The awkward thing about this site is that it is greasy in the middle and charged around the edge, with both signs present. The target is the phosphocarrier protein HPr from Coriobacteriaceae, a small protein that relays phosphate in bacterial sugar uptake. The antibody sits over helices that offer F25, F82 and a scatter of alanines (A27, A78, A81). Around them lie the positive residues R24, R85 and K47 and the negative residues E70, D74 and D75. A binder has to fill shallow nonpolar ground while putting the right charge in the right place at the rim.

Every structure and every binding effect discussed here was computed; none was measured at the bench.

Antibody residues carry the prefix H: or L:, and residues without one belong to HPr. Numbering simply runs along each chain as shown, not by an antibody scheme.

HPr sequence: MKSFAHTITDPVGLHARPAADLARFAASCASDVHVRKRGADKEVDAKSMLAIMSLGVRTHDAVEFSIEGETEADDAPALRAFCERTF

Starting antibody, heavy and light chains: VH: QVQLQQSGPGLVKPSQTLSLTCGISGDSITNTDYEWNWLRQSPSRGLEWLGRTYFDSKWSNDYAVSMKSRITINPDTSRNQFSLQLNSVTPEDTAVYYCARDPSLRRRRPTKYPSVWGRGTLVTVSS VL: QSVLTQPPSASGTPGQRVTISCSGSSSYFELMKINWYQQVPGKPPKLLIYYNKKRASGVSDRFSGSKSGTSASLAISGLQSEDEADYYCEAYDFRINEIVFGGGTKLTVL

Co-folded model of the target and the binder:
């Protein structure tokens, strides 16, 4: 399992369009990808737009990703780079 | 083991609707591990993805932006098949059309099977 | 939108190693997973490589894939006359939720 945190700078947080973009990118990863808001117990499937939105992540909130699978060593750096470029 | 069998007319007149069907054997169209695609190939445009249908709690469709105003893909669970309808065709729609099954990555532990393609159907749009 | 670019042709002699490139203009190309297909005339495309470098079942180990930065490559070692075919790179473009293909490379075995 690989994990990392990212602070959201997108002005609408992980709502509508940012949530869809994250879900689409996560879906392109073969690993299982989960996300939680830092400090919260709720962890959701990052491949689901609706699940991501249910976290209520706002601008400047931090989220924590967990990546697990055969390709996790490749998927975790890619997901981190995606987050840094996109949120 | 899994096979895709395409059927439909090979000749369609301009302005009419192109209709093709892809039958599935060895798998179920409701298998959430997979997505069901239509593609085409022509000398002028090469290989083009047209769209897909898949089941994830409900049926969903995704279409290429270039085709979105003219295309419909419908699953038929009772016949274990899916169809392509392309409206208002022109000679530029002449191509070999393919259906294909691709693994879905939306599952937590997706099955890693290679893509399976139909044999292709040449559709000519001409008067 | 993002277009995958391939050279239109490539050539080699039997026994040589040939590489076919695939590049994208998008800054997100680095994050995409590249697949490679072989197409013999009159047949549908056949998957060779997926997820940048993984070989599909039943594909000879003479075929390998790699990806670095803005470019991906298909390598064919020990070139054989039956390798003469068209080769396509393909990726899921997550930004537009579409599957995109390169223009194809015609490989000639001299």
């Amino acid at each position: 399992m690989k994990s990392f945190a990212h602070t959201i700078t997108d002005p609408v947080g992980l709502h509508a369009r940012p949530a869809a973009d994250l879900a689409r990118f996560a879906a392109s990863c073969a690993s299982d990808v989960h996300v939680r808001k830092r400090g919260a117990d709720k962890e959701v499937d990052a491949k689901s737009m609706l699940a991501i939105m249910s976290l209520g992540v706002r601008t400047h909130d931090a989220v924590e990703f967990s990546i697990e699978g055969e390709t996790e060593a490749d998927d975790a750096p890619a997901l981190r780079a995606f987050c840094e470029r996109t949120f | 083991q899994v096979q895709l069998q395409q059927s439909g007319p090979g000749l369609v007149k301009p302005s009419q609707t192109l209709s093709l069907t892809c039958g599935i054997s060895g798998d179920s169209i409701t298998n959430t591990d997979y997505e069901w695609n239509w593609l085409r190939q022509s000398p002028s445009r090469g290989l083009e993805w047209l769209g897909r249908t898949y089941f994830d709690s409900k049926w969903s469709n995704d279409y290429a932006v270039s085709m979105k105003s003219r295309i419909t893909i419908n699953p038929d669970t009772s016949r274990n098949q899916f169809s392509l309808q392309l409206n208002s065709v022109t000679p530029e729609d002449t191509a070999v059309y393919y259906c294909a099954r691709d693994p879905s990555l939306r599952r937590r532990r997706p099955t890693k099977y290679p893509s399976v393609w139909g044999r292709g159907t040449l559709v000519t749009v001409s008067s | 939108q993002s277009v995958l670019t391939q050279p239109p042709s490539a050539s080699g002699t039997p026994g040589q190693r040939v590489t076919i490139s695939c590049s994208g203009s998008s800054s997100y190309f680095e994050l995409m997973k590249i697949n490679w297909y072989q197409q013999v005339p009159g047949k549908p495309p056949k998957l060779l490589i997926y997820y940048n470098k993984k070989r599909a079942s039943g594909v000879s180990d003479r075929f390998s894939g790699s990806k670095s930065g803005t470019s991906a490559s298909l390598a064919i070692s020990g070139l054989q006359s039956e390798d003469e075919a068209d080769y396509y790179c393909e990726a899921y473009d997550f930004r537009i939720n579409e599957i995109v293909f390169g223009g194809g490379t015609k490989l000639t075995v001299l």

In the starting model, the light chain did much of the work. L:L31 and L:F94 covered the greasy centre, L:E30 paired with R85, and L:K53 and L:K54 paired with D74 and E70. The heavy chain added H:L105 on A27 and H:R108 against D32. Each round below was compared with the parent, meaning the best design up to that point.

Round 1 paired L:Y28→N in the first light-chain loop with L:K54→H in the second. Predicted binding was reduced, so the parent stayed. L:Y28 had hydrogen-bonded to T86, while the asparagine only grazed R85. L:K54 had formed a salt bridge with E70, and the histidine merely brushed T71. A likely reason is that histidine, mostly neutral at ordinary pH, is a poor replacement for lysine's full charge beside a glutamate. The two substitutions came together, though, so the loss can't be divided between them.

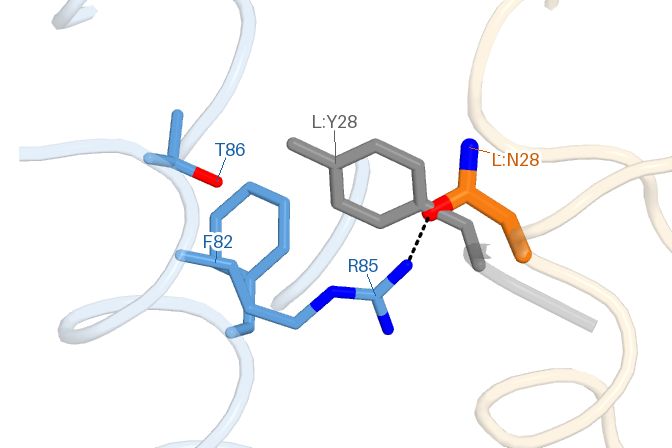
Close-up of L:Y28→N with the old side chain in gray, the new one in orange and HPr residues F82, R85 and T86 in blue. Here and below, any dashes link polar atoms that lie close in one sampled model; a bond that most other predictions lack is treated as absent in the text.

Round 2 was L:R95→I, in the third light-chain loop. Predicted binding improved, and this design became the new parent. The arginine had made only glancing contact with R17 and R24, and the isoleucine kept a glancing contact with R24 alone. Since all three of those arginines are positive, the gain probably came from removing like charges from each other's neighbourhood rather than from any new grip.

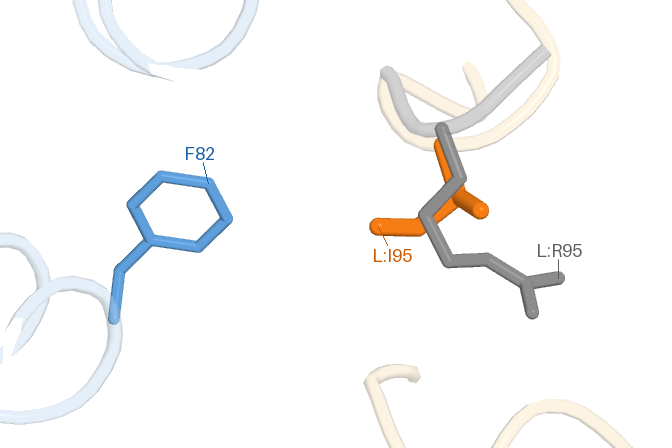
Close-up of L:R95→I, with F82 of HPr drawn.

Round 3 combined L:Y51→L in the second light-chain loop with L:Y92→I in the third. Predicted binding was strongly reduced, and the parent was kept. L:Y51 had packed on C29, A30 and T71 while hydrogen-bonding to D75 and to the backbone of A30; the leucine kept only the packing on A30. L:Y92 had lain against S28, and the isoleucine held nothing steadily. Leucine has no polar group to replace tyrosine's hydroxyl, which plausibly accounts for the lost hydrogen bonds. A new salt bridge from H:R109 to D32 did not make up the difference. How much each substitution cost is unknown.

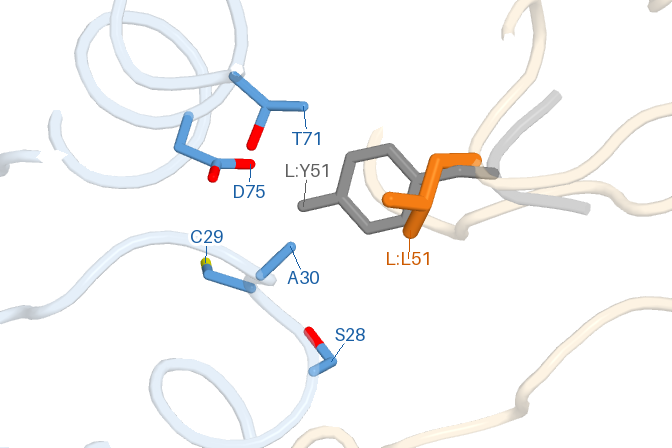
Close-up of L:Y51→L, with S28, C29, A30, T71 and D75 of HPr drawn.

Round 4 went back to the first light-chain loop with L:Y28→T alone. Predicted binding was again strongly reduced, so nothing was carried forward. In this parent, L:Y28 packed on F82 and R85 and hydrogen-bonded to T86. The threonine made no lasting contact at all. It does keep a hydroxyl, so the probable problem is size: without the ring, the side chain is too small to cover F82 and reach T86. This was a single change, so the loss does belong to this position.

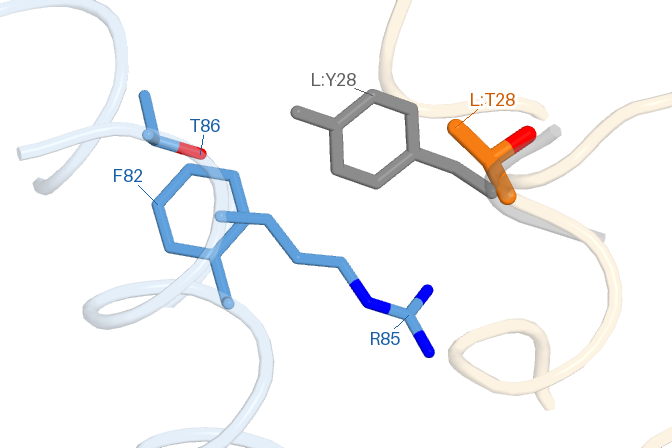
Close-up of L:Y28→T, with F82, R85 and T86 of HPr drawn.

Round 5 moved to the long third heavy-chain loop with H:T111→P. Predicted binding was essentially unchanged, and the parent stood. The threonine had only skimmed E70, and the proline touched nothing steadily. With so little contact to lose, a flat result is no surprise.

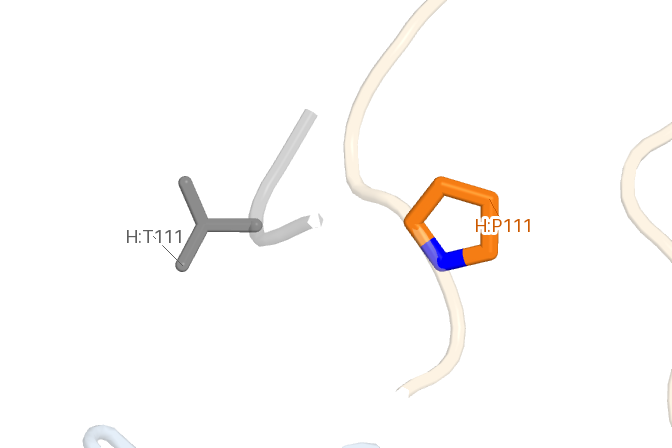
Close-up of H:T111→P, the old binder laid onto the new pose, with no HPr residue close enough to be drawn.

Round 6 changed the neighbouring residue, H:P110→L. Predicted binding improved, and the leucine was carried forward. The proline had no steady partner on HPr, whereas the leucine packed on A30. The natural inference is that a larger, flexible nonpolar side chain could bury some surface against the alanine. L:L31 also regained packing on A81, but that contact had been missing from the improved design of round 2, so it deserves little weight.

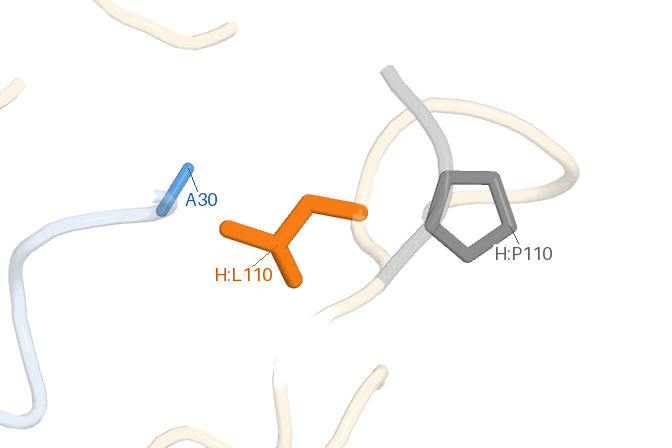
Close-up of H:P110→L, the old binder laid onto the new pose, with A30 of HPr drawn.

Round 7 was H:S57→G, in the second heavy-chain loop. Predicted binding was unchanged within the resolution of the comparison, and the parent remained. Neither residue touched HPr. The model did lose the backbone hydrogen bond from L:F94 to R24 and the L:L31 packing on A81, yet the outcome barely registered either loss.

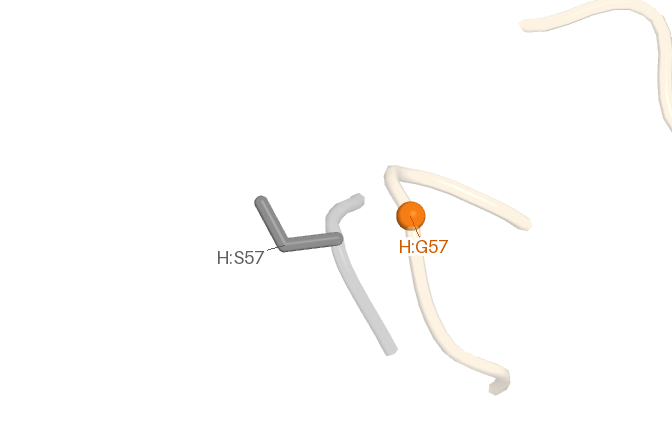
Close-up of H:S57→G, with no HPr residue close enough to be drawn.

Round 8 returned to the position changed in round 2, this time with L:I95→L. It left predicted binding about where it was, so isoleucine stayed. The leucine's backbone picked up a hydrogen bond to R24 that the isoleucine had lacked, without visible benefit. The two side chains are uncharged and alike in size and greasiness, which fits the idea that what mattered here was losing the arginine.

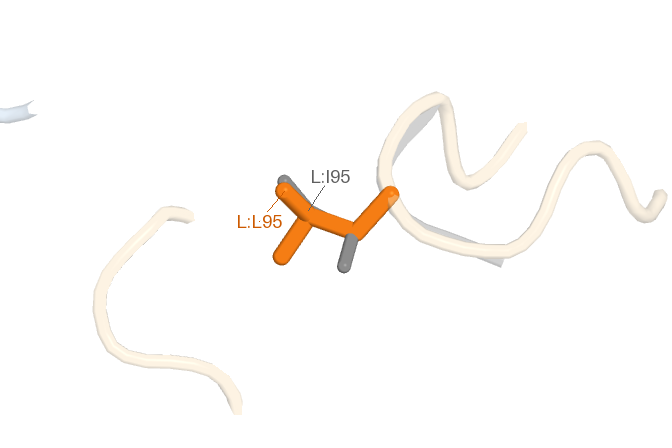
Close-up of L:I95→L, with no HPr residue close enough to be drawn.

Round 9 was L:F94→L, next door in the same loop. Predicted binding was reduced, and the parent was retained. L:F94 had packed on R24, F25 and F82, with its backbone hydrogen-bonded to R24; the leucine packed on F25 only. The whole pose shifted too. L:K33 gained a salt bridge with D75 and L:N52 a hydrogen bond to D74, while L:S27 lost its hydrogen bond to R85 and L:Y28 its packing on F82. Leucine is just as greasy but lacks the flat aromatic ring, which probably covers this patch better.

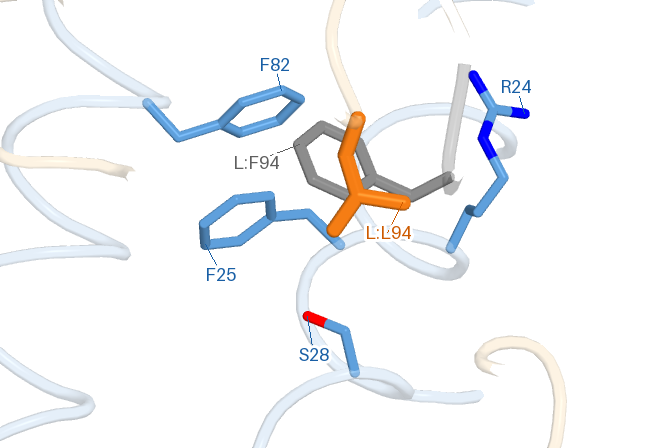
Close-up of L:F94→L, with R24, F25, S28 and F82 of HPr drawn.

Round 10 tried H:L105→P, early in the third heavy-chain loop. Predicted binding held level, so the parent was not replaced. On paper the contacts looked better: the leucine had only skimmed A27, whereas the proline packed on it and made a backbone hydrogen bond to K47. The contacts don't explain why that brought no gain.

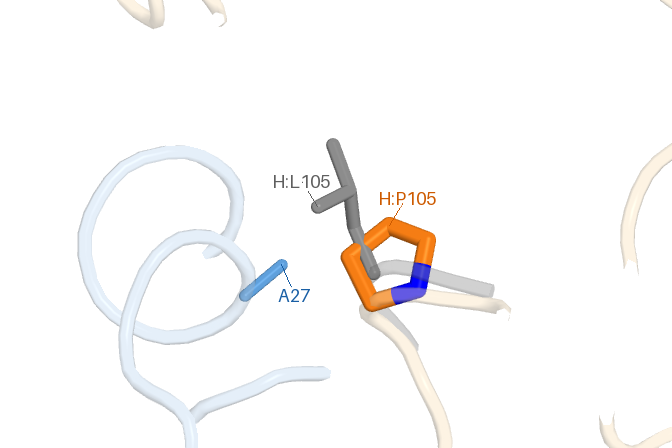
Close-up of H:L105→P, with A27 of HPr drawn.

Round 11 was L:K33→P, in the first light-chain loop. Predicted binding was strongly reduced, and the substitution was dropped. The lysine had made only light contact with F25, S28, C29 and D75, and the proline kept a light touch on S28. Losing a positive charge near D75 may be part of it, but such thin contacts don't account for a loss this large.

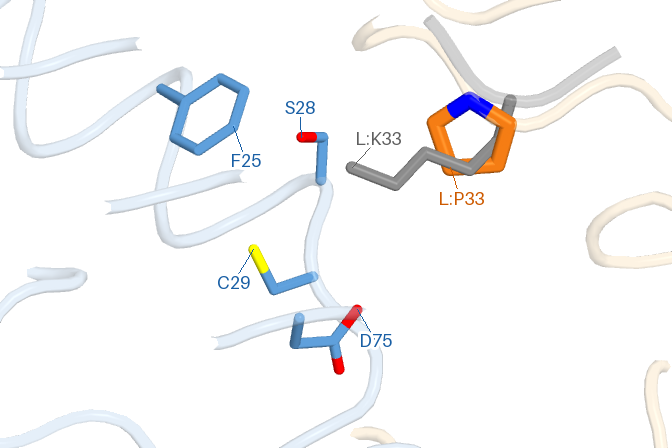
Close-up of L:K33→P, with F25, S28, C29 and D75 of HPr drawn.

Round 12 came back to the heavy chain with H:L105→Y. No real change in predicted binding followed, and leucine stayed in the parent. The tyrosine packed on A27 more firmly than the leucine had, while H:R108 let go of D32 and L:L31 let go of A81. A27 is a small residue, so a bigger partner may simply have had little more to cover.

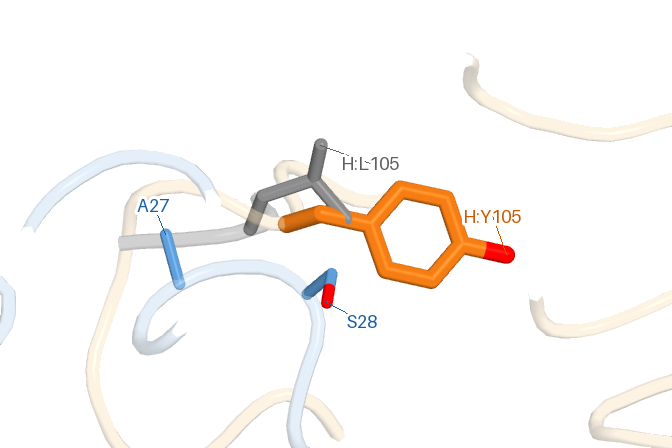
Close-up of H:L105→Y, with A27 and S28 of HPr drawn.

Round 13 was L:A56→P, at the edge of the second light-chain loop. Predicted binding was unchanged, and the parent carried on. Neither the alanine nor the proline reached HPr. The only listed loss was L:L31 on A81, the same contact that had come and gone in earlier rounds.

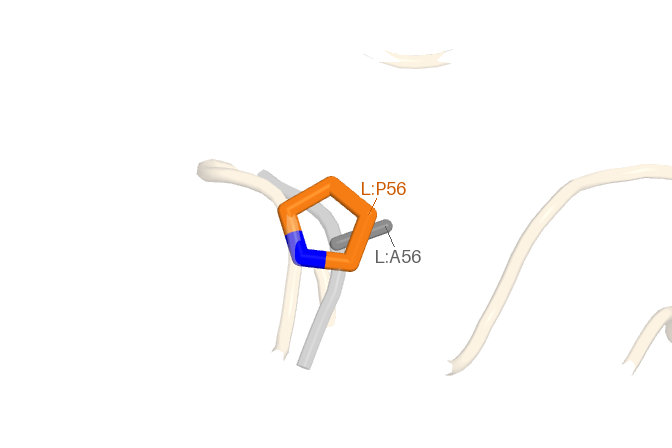
Close-up of L:A56→P, with no HPr residue close enough to be drawn.

Round 14 was L:L31→G, in the first light-chain loop. Predicted binding was strongly reduced, so the leucine was kept. It had packed across F25, A78, A81 and F82, whereas the glycine only grazed F25 and S28. L:Y28 also lost its packing on R85 and its hydrogen bond to T86. Glycine has no side chain to bury, so the simplest reading is that the greasy centre was left uncovered.

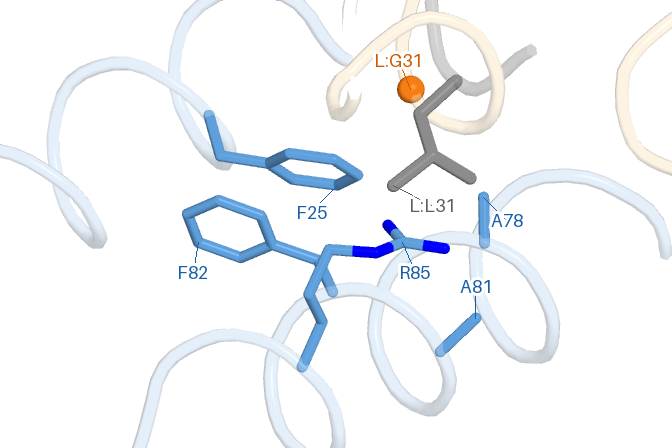
Close-up of L:L31→G, with F25, A78, A81, F82 and R85 of HPr drawn.

Round 15 was L:S27→R, in the same loop. Predicted binding was about the same, and serine remained. Both residues made the same hydrogen bond to R85, and they made it through the backbone. That is a fair reason for the side chain to have mattered so little.

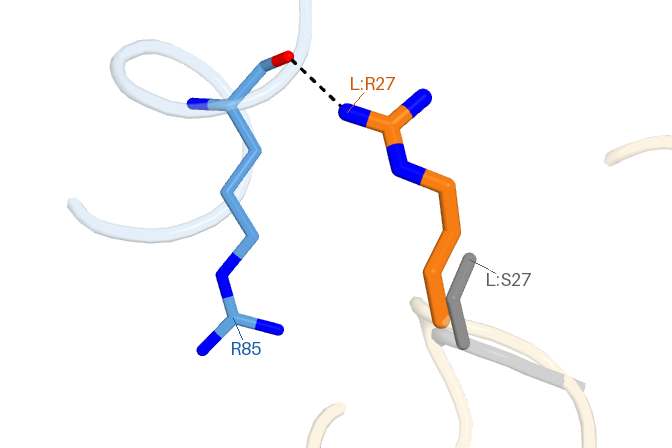
Close-up of L:S27→R, with R85 of HPr drawn.

Round 16 joined H:R108→T in the third heavy-chain loop to L:E30→W in the first light-chain loop. Predicted binding was strongly reduced, and the parent survived. H:R108 had paired with D32, and L:E30 with R85. With both replaced, the model could no longer place the antibody on HPr with any certainty, so the new contacts can't be read. Two opposite-charge pairs disappeared at once, which may well be the cause, but nothing here says which one mattered more.

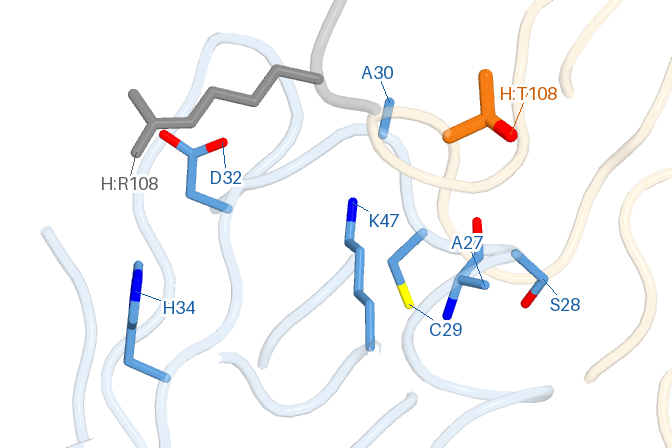
Close-up of H:R108→T, the variant laid onto the earlier design's pose, with A27, S28, C29, A30, D32, H34 and K47 of HPr drawn.

Round 17 combined H:R106→G with H:P114→S, both in the third heavy-chain loop. Predicted binding improved, and the pair was carried forward. H:R106 had hovered near K47, while the glycine formed a backbone-to-backbone hydrogen bond with A27. Position H:114 made no steady contact before or after. Taking a positive charge away from K47 may have helped, but the two changes were never separated. H:R108 lost its contact with D32 here, and the prediction improved all the same.

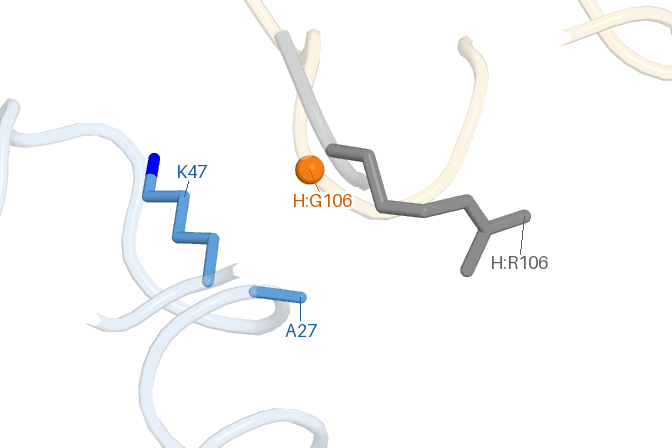
Close-up of H:R106→G, with A27 and K47 of HPr drawn.

That round 17 design was the best overall. It differs from the start by L:R95→I, H:P110→L, H:R106→G and H:P114→S, and its predicted binding is much improved over the starting antibody's.

Final antibody, heavy and light chains: VH: QVQLQQSGPGLVKPSQTLSLTCGISGDSITNTDYEWNWLRQSPSRGLEWLGRTYFDSKWSNDYAVSMKSRITINPDTSRNQFSLQLNSVTPEDTAVYYCARDPSLGRRRLTKYSSVWGRGTLVTVSS VL: QSVLTQPPSASGTPGQRVTISCSGSSSYFELMKINWYQQVPGKPPKLLIYYNKKRASGVSDRFSGSKSGTSASLAISGLQSEDEADYYCEAYDFIINEIVFGGGTKLTVL

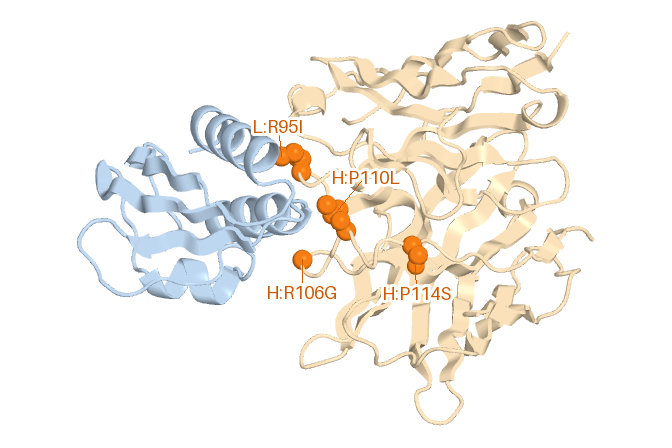
The whole final complex, with HPr in pale blue, the antibody in pale orange and the side chains that differ from the start as orange spheres.

So what does this face of HPr want? The predictions favor a light chain that fills the centre with greasy and aromatic side chains. L:31 should be a sizeable nonpolar residue over F25, A78, A81 and F82: leucine served, glycine did not. L:94 favors phenylalanine over leucine against R24, F25 and F82. L:28 wants tyrosine, which can both cover F82 and R85 and hydrogen-bond to T86. Threonine failed there by itself, and asparagine did poorly in company with another change.

Around the rim, match charges. Keep lysine at L:53 for D74, though no alternative was tried, and at L:54 for E70, where the evidence against histidine is shared with L:Y28→N. Glutamate at L:30 faces R85, but its replacement was tested only alongside that of H:R108. That arginine's own contact with D32 vanished in several designs that held level or improved, so the contact itself looks dispensable. L:33 favors lysine over proline, for reasons the contacts leave partly open. L:Y51 and L:Y92 are best left as tyrosines, with the caveat that they were changed only together.

The heavy chain's job is lighter: a leucine at H:110 to pack near A30, and probably a glycine at H:106 beside A27, though that came with H:P114→S. H:105 accepted leucine, proline or tyrosine equally well, so it is a poor place to look for gains.

As for what to avoid, the predictions disfavor an arginine at L:95, near R17 and R24, where isoleucine and leucine did equally well. They also warn against shrinking the side chains over F25 and F82. Finally, don't chase every extra contact: several appeared in these models without any predicted gain.